The surface this binder covers on ribosome hibernation promoting factor lies mostly in the C-terminal part of the target, where beta strands offer exposed backbone edges and nonpolar side chains, flanked by charged loops. The binder, an 82-residue miniprotein, meets it with strands and helices of its own.

Target sequence: MNTSVRFKNLEPSDALKSYVREKLDRMEKYFNGPAEASVVLSIEKFRHSAEINIMGDRLTINGKEETEEMYSAIDMVLDKLEVQIKKNKQKSRAFRSKGKTGSRASDQGGDEVSGQPRVRVQHIEYKPMDVDEAVMQMDLINNSFLVFTNARTETVNVLYRQKDGNYGLIQPRA

Starting binder: GPPPPEVDMSMRLDLDGPDAEEDAREAFEDMREAVVDAIEAGYRIRSIGVQVNNEGDNDELWELVPELAAELAILLQALQRQ

Structure prediction before any mutation:
Amino acid sequence: MNTSVRFKNLEPSDALKSYVREKLDRMEKYFNGPAEASVVLSIEKFRHSAEINIMGDRLTINGKEETEEMYSAIDMVLDKLEVQIKKNKQKSRAFRSKGKTGSRASDQGGDEVSGQPRVRVQHIEYKPMDVDEAVMQMDLINNSFLVFTNARTETVNVLYRQKDGNYGLIQPRA
Amino acid sequence: GPPPPEVDMSMRLDLDGPDAEEDAREAFEDMREAVVDAIEAGYRIRSIGVQVNNEGDNDELWELVPELAAELAILLQALQRQ
Repeated sequence: MNTSVRFKNLEPSDALKSYVREKLDRMEKYFNGPAEASVVLSIEKFRHSAEINIMGDRLTINGKEETEEMYSAIDMVLDKLEVQIKKNKQKSRAFRSKGKTGSRASDQGGDEVSGQPRVRVQHIEYKPMDVDEAVMQMDLINNSFLVFTNARTETVNVLYRQKDGNYGLIQPRA
Repeated sequence: GPPPPEVDMSMRLDLDGPDAEEDAREAFEDMREAVVDAIEAGYRIRSIGVQVNNEGDNDELWELVPELAAELAILLQALQRQ
């Protein structure tokens, strides 16, 4: 798996890099095509943070964990991502199996998410987002539009993917 | 005091349905309401992701989504400046 590892406020460590790569290599079995991972390892005081984003098979997932030990943070975030990958694979197979609706054509299967709200909310630990980070998130999460608080300008911007593959940025005047 | 908790929010839009424009406007209205609710509950919103299905290649509806997203961004900025 193509894995990029960044170190913030912490000296690069070949041991940590090898550890996270070995674990991510074991997760490559869940992907049929090429997969890419972006890893950011950071320390602030006693908080060891591991953030991992994986993109492959049209699947985009992310996770972040903070603990008092870096290996523990890496283990926890990877376990979380593995659960997410397995859930998404099960969902995809259920649709392929012509499951509950028995339908081949309307394949949206009553397309609305029964029993789940249209708007999804995820609690996160604090992490600032500038335009470069927003581009990375959009590439890793299959979003067409991202409304985000731009940490550099302290304004809310909209990032979107154009049909030609380039990005557009809207900075509304309030 | 502790920093306010942050959330990421998301929704899906399907621009291929027969009522796609009305559904898109309704979805953004629901998101605006959820944004207000979250901020009143003391959260900060880092991002709002919109996953769009436009396999029907509807250019007119595709142009609508950036406009609705810009309105949402203006609302979010006004609420978080408080």

All structures and binding changes here are computed, and none has been confirmed by measurement. Each candidate is compared with the parent sequence, the best design up to that point. Mutations are always in the binder, and the residues they contact belong to the target.

Q: Binder loop residue Glu6 pairs its backbone with the target's Ile124 and rests against Ile124 and Tyr126. Does mutating glutamate 6 to threonine improve predicted binding?

A: Yes, predicted binding goes up, and Thr6 joins the parent sequence. It keeps the backbone bond and the Tyr126 contact. A short, uncharged side chain may suit this nonpolar spot, but the pose also shifts, costing hydrogen bonds to the target's His123 and Thr149, so the cause is uncertain.

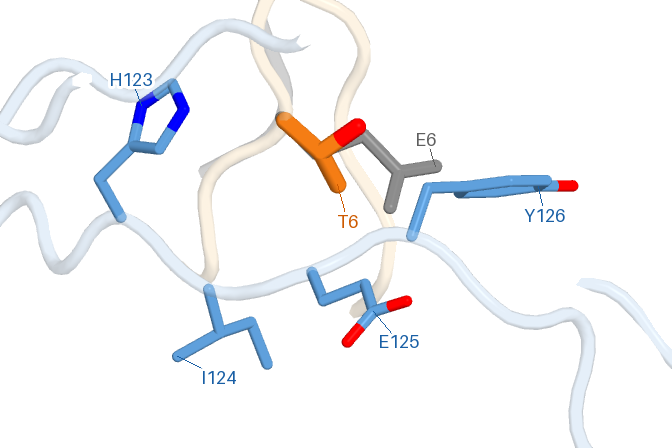
Glutamate 6 (old side chain, gray) to threonine (new, orange), beside target residues Ile124 and Tyr126 (blue). Throughout, dashed lines are the polar contacts of just the one model drawn; the text follows the consensus of the predictions, so the two can differ.

Q: This candidate takes glutamate 26 to aspartate, glutamine 51 to phenylalanine, leucine 72 to tyrosine and isoleucine 74 to leucine. Strand residue Gln51 hydrogen-bonds to Ile141's backbone and touches Asn143. On the helices, Glu26 has no steady partner, Leu72 grazes Val147 and Ile74 meets Pro172. Is the set predicted to be deleterious?

A: Yes, severely, and no reliable complex emerges. Phenylalanine cannot make glutamine's side-chain hydrogen bond, but no single mutation can be blamed.

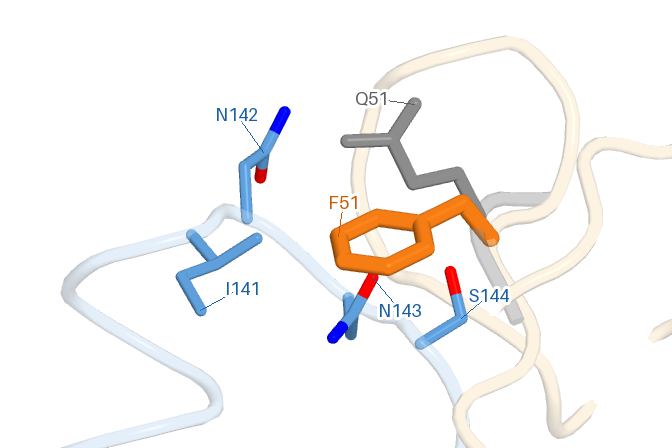
Glutamine 51 to phenylalanine, with target residues Ile141 through Ser144.

Q: Asp14, on the binder's first strand, has no lasting target contact. True or false: aspartate 14 to methionine is predicted to favor binding.

A: False; predicted binding is essentially unaffected. Met14 touches Ser114 and bonds to it through the backbone, but this peripheral contact apparently adds little.

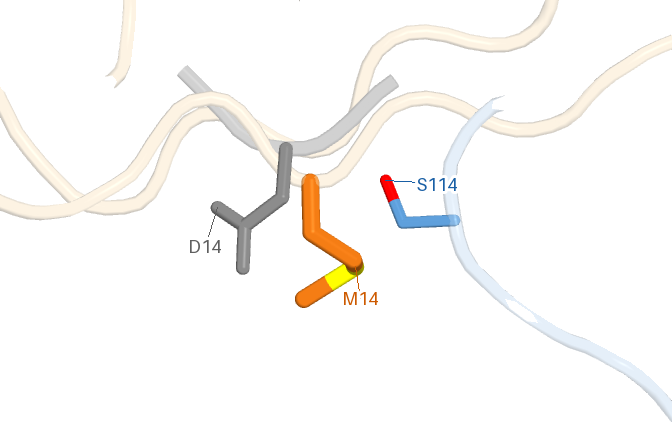
Aspartate 14 to methionine, with the target's Ser114.

Q: On the same strand, Asp8 pairs its backbone with Gln122 and leans on Ile124. Does aspartate 8 to proline improve predicted binding?

A: No, it is predicted to bind worse. The pose shifts, the Gln122 pairing disappears, and Pro8 sits against Asn62 and Tyr126. Proline has no backbone NH to donate, which probably disrupts the strand pairing.

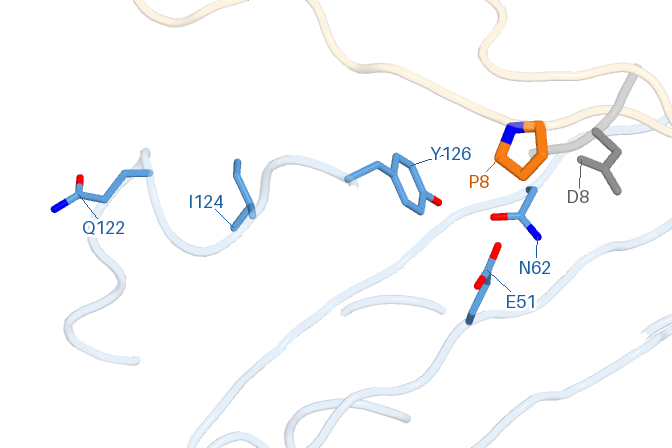
Aspartate 8 to proline, with target residues including Asn62, Gln122 and Tyr126.

Q: Now aspartate 8 to proline comes with proline 2 to threonine, aspartate 59 to proline and glutamine 77 to serine. Asp8 pairs with Gln122, and loop residue Pro2 has no steady partner. On the second helix, Asp59 forms a salt bridge with Lys163, while Gln77 touches Thr155 and bonds to Val156's backbone. Is this expected to be deleterious?

A: Yes, strongly, and the binder cannot be placed with confidence. Pro8 is already unfavorable alone; losing the salt bridge and shortening Gln77 may compound the damage.

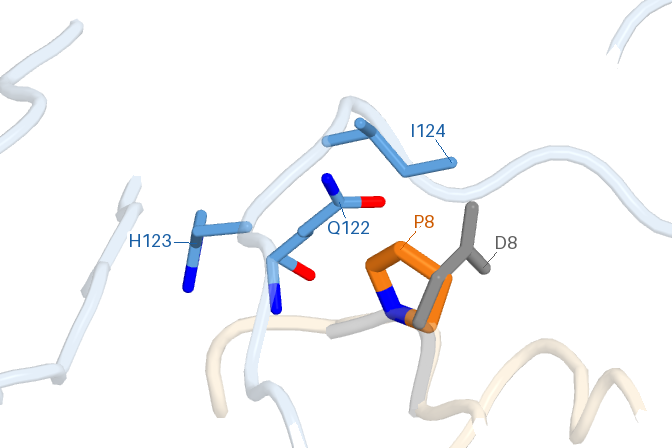
Aspartate 8 to proline, with the target's Gln122, His123 and Ile124.

Q: Pro66, in the second helix, lies against Phe145. True or false: proline 66 to lysine favors binding in the model.

A: True, and Lys66 is carried forward. It keeps Phe145 and also reaches Tyr160. Its long hydrocarbon stem can lie along aromatic rings, and removing a proline may also steady the helix.

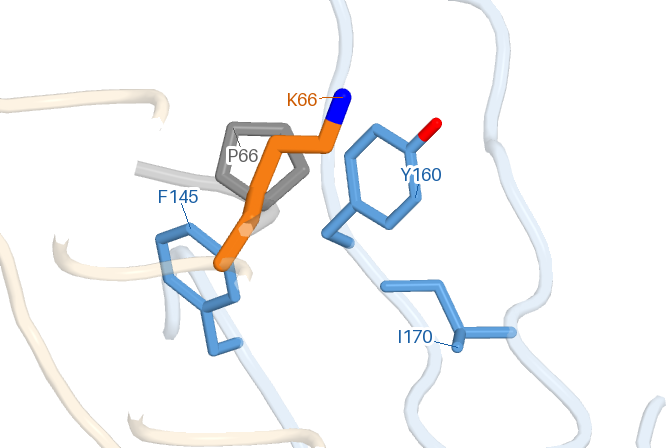
Proline 66 to lysine, with the target's Phe145, Tyr160 and Ile170.

Q: Val7, on the first strand, nestles against Val121, Gln122 and His123. Does valine 7 to alanine raise predicted binding?

A: No, it stays about the same. Ala7 only brushes these residues, while binder residues Ile45 and Arg46 gain hydrogen bonds to Thr149 and Lys127, perhaps offsetting the loss.

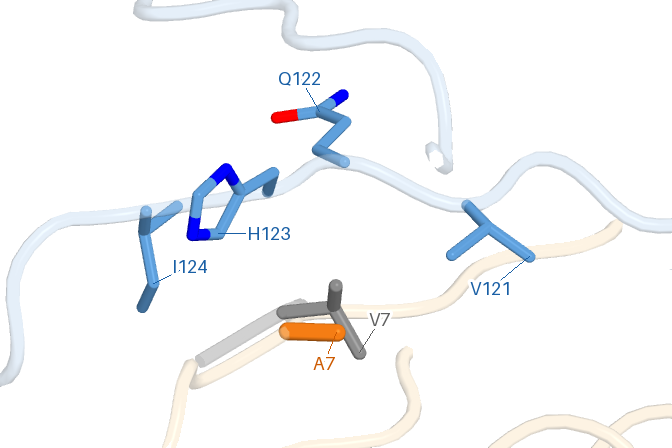
Valine 7 to alanine, with target residues Val121 through Ile124.

Q: Ser47, on the second strand, contacts Met129 and Leu146. Is serine 47 to alanine predicted to be deleterious?

A: No, it is neutral. Ala47 touches the same nonpolar residues, suggesting that the hydroxyl is dispensable.

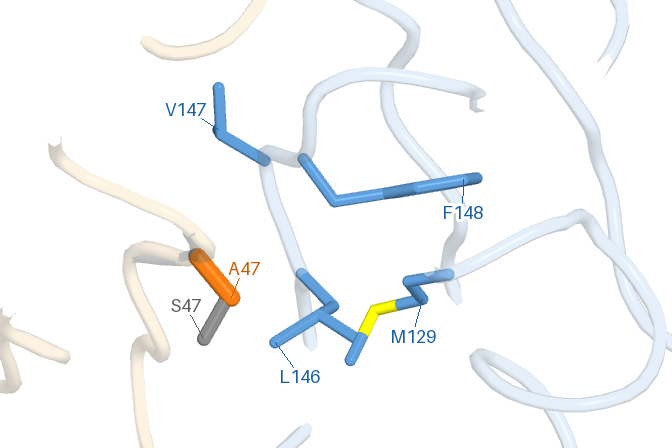
Serine 47 to alanine, with the target's Met129, Leu146 and Phe148.

Q: First-strand residue Met9 rests on Val121. True or false: methionine 9 to leucine is expected to favor binding.

A: False; the prediction hardly moves. Leu9 keeps the contact, so either hydrophobic side chain seems to serve.

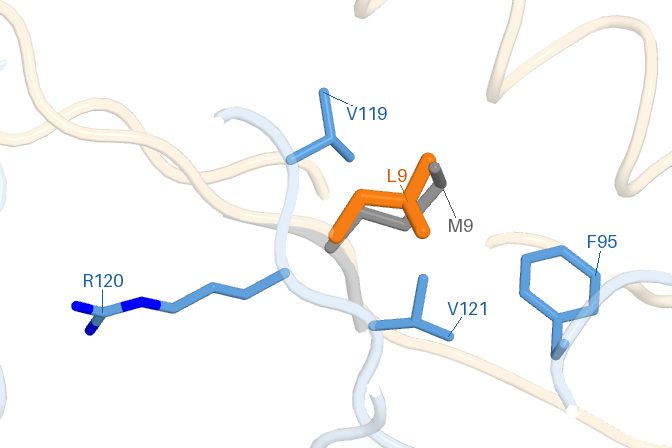
Methionine 9 to leucine, with target residues including Phe95, Val119 and Val121.

Q: Val7 and Met9 both touch Val121, loop residue Arg46 lies along Ile124 and Met129, and helical Ala73 faces Val156. Does combining valine 7 to histidine, methionine 9 to glutamate, arginine 46 to methionine and alanine 73 to tyrosine improve predicted binding?

A: No, it is far worse, with no trustworthy binding arrangement. A charge beside Val121 or a bulky ring against Val156 could be responsible, but neither is tested alone.

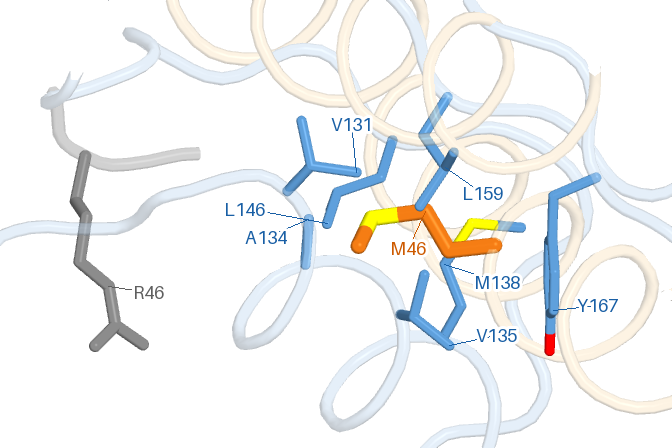
Arginine 46 to methionine, with target residues including Val131, Met138 and Leu146.

Q: Loop residue Asp57 forms a salt bridge with Lys163. Is aspartate 57 to glycine deleterious in the model?

A: No, it is neutral, although the bridge is lost. The binder's Asp59 also pairs with Lys163 and may suffice.

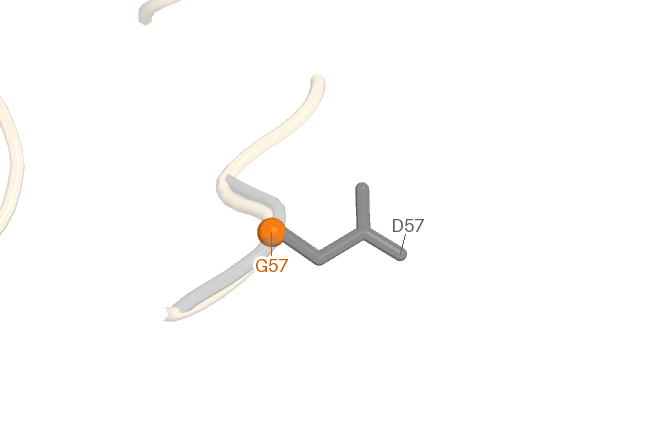
Aspartate 57 to glycine, with no target residue near enough to draw.

Q: Ala27, in the first helix, sits against Arg118. True or false: alanine 27 to asparagine is predicted to favor binding.

A: False; there is little change. Asn27 only skims Arg118, so close contact here seems to matter little.

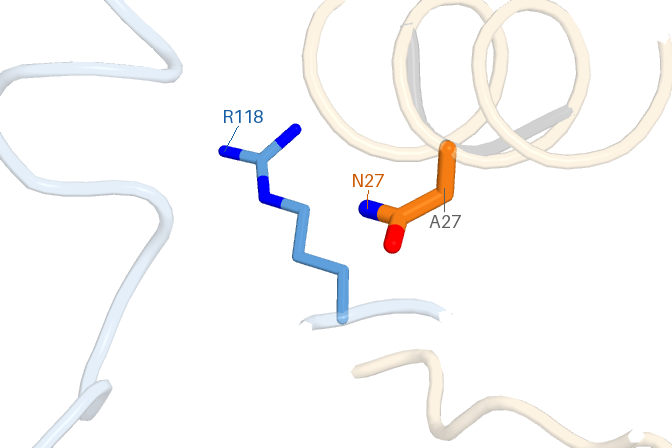
Alanine 27 to asparagine, with the target's Arg118.

Q: This candidate changes threonine 6 to valine, aspartate 30 to arginine, arginine 44 to proline and isoleucine 74 to glutamate. Thr6 pairs with Ile124, first-helix Asp30 forms a salt bridge with Arg118, loop residue Arg44 touches Tyr126, and Ile74 meets Pro172. Does predicted binding improve?

A: No, it stays roughly level. Pro44 and Glu74 have no steady partners, and Arg30 turns to Gly115 and Pro117. The first strand slides along the target, pairing the binder's Val6 with Gln122 and its Asp8 with Arg120, which may make up for the losses.

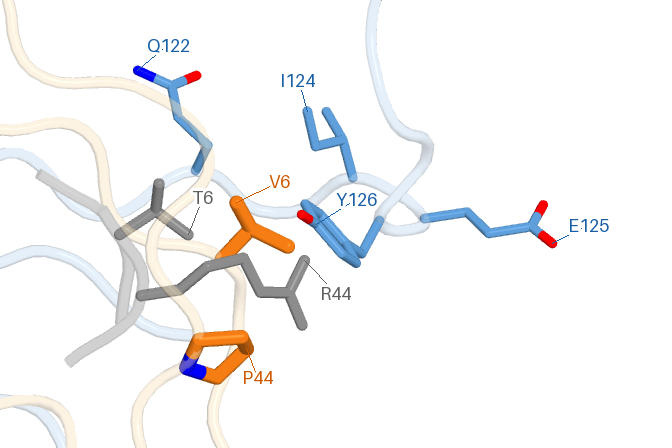
Threonine 6 to valine and arginine 44 to proline, with the target's Gln122, Ile124 and Tyr126.

Q: Val50, on the second strand, pairs its backbone with Ser144 and Phe145 and presses against the latter. Is valine 50 to methionine expected to be deleterious?

A: No, it is neutral. Met50 preserves these contacts, apparently gaining nothing from its extra length.

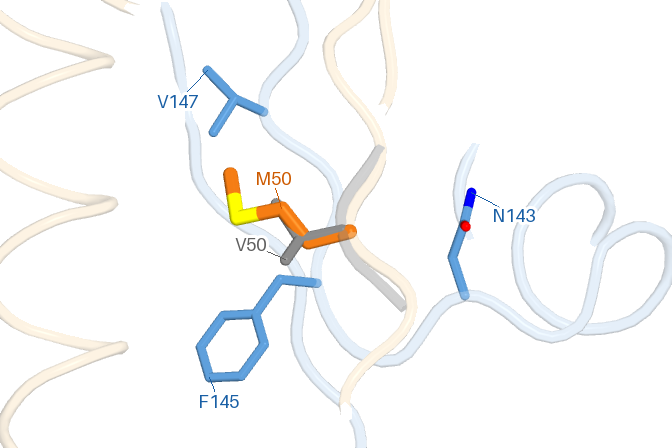
Valine 50 to methionine, with the target's Asn143, Phe145 and Val147.

Q: First-helix Asp23 grazes Arg118 and Ala27 rests on it, Ser47 contacts Met129 and Leu146, and second-helix Ala70 barely reaches Val158, Ile170 and Pro172. True or false: aspartate 23 to glutamate, alanine 27 to serine, serine 47 to alanine and alanine 70 to valine together favor predicted binding.

A: True, and all four are kept. Glu23 has no steady partner and Ser27 only brushes Arg118, while Ala47 adds Phe148 and Val70 settles against Ile170. Fuller hydrophobic packing is a plausible reason, but Ala47 alone is neutral and Val70 is never tested separately.

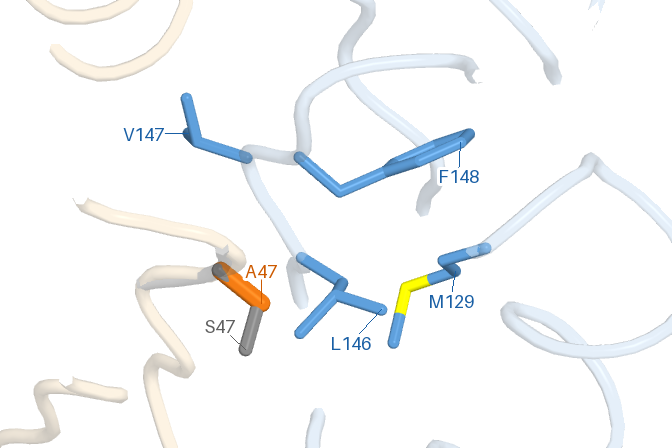
Serine 47 to alanine, with target residues Met129, Leu146 and Phe148.

That candidate is the best overall, predicted to bind far better than the starting design. It carries Thr6, Glu23, Ser27, Ala47, Lys66 and Val70.

Final binder: GPPPPTVDMSMRLDLDGPDAEEEARESFEDMREAVVDAIEAGYRIRAIGVQVNNEGDNDELWELVKELAVELAILLQALQRQ

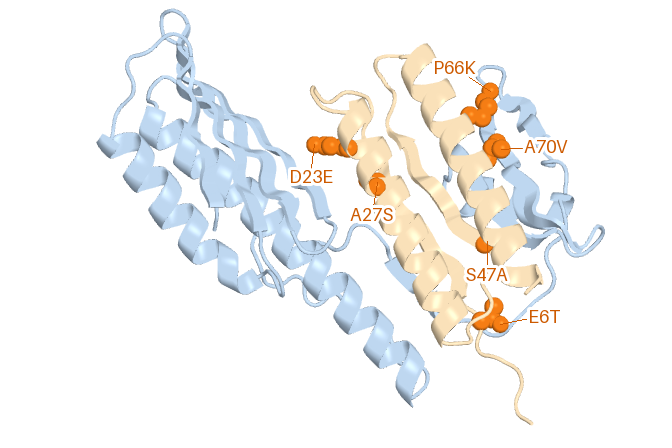
The final complex, with the target pale blue, the binder pale orange and side chains that differ from the start as orange spheres.

The predictions favor a binder that pairs with two strand edges. Binder positions 6, 8 and 10 bond to the target's Ile124, Gln122 and Arg120, and positions 46, 48 and 50 to its Thr149, Val147, Phe145 and Ser144. Threonine is preferred to glutamate at binder position 6, a small side chain fits 47, and hydrophobic ones suit 9 and 50.

The second helix covers the nonpolar face: Trp62, Val65 and the long Lys66 lie on the target's Phe145, Val70 on Ile170, and Ala73 and Leu76 on Val156. Acidic binder residues meet the target's Arg118 and Lys163, although individual salt bridges appear expendable.

The clearest thing to avoid is proline at binder position 8. Charge at 9, aromatic rings at 51, 72 or 73, and loss of Gln77 also deserve caution, though the predictions disfavor these only in combination with other mutations.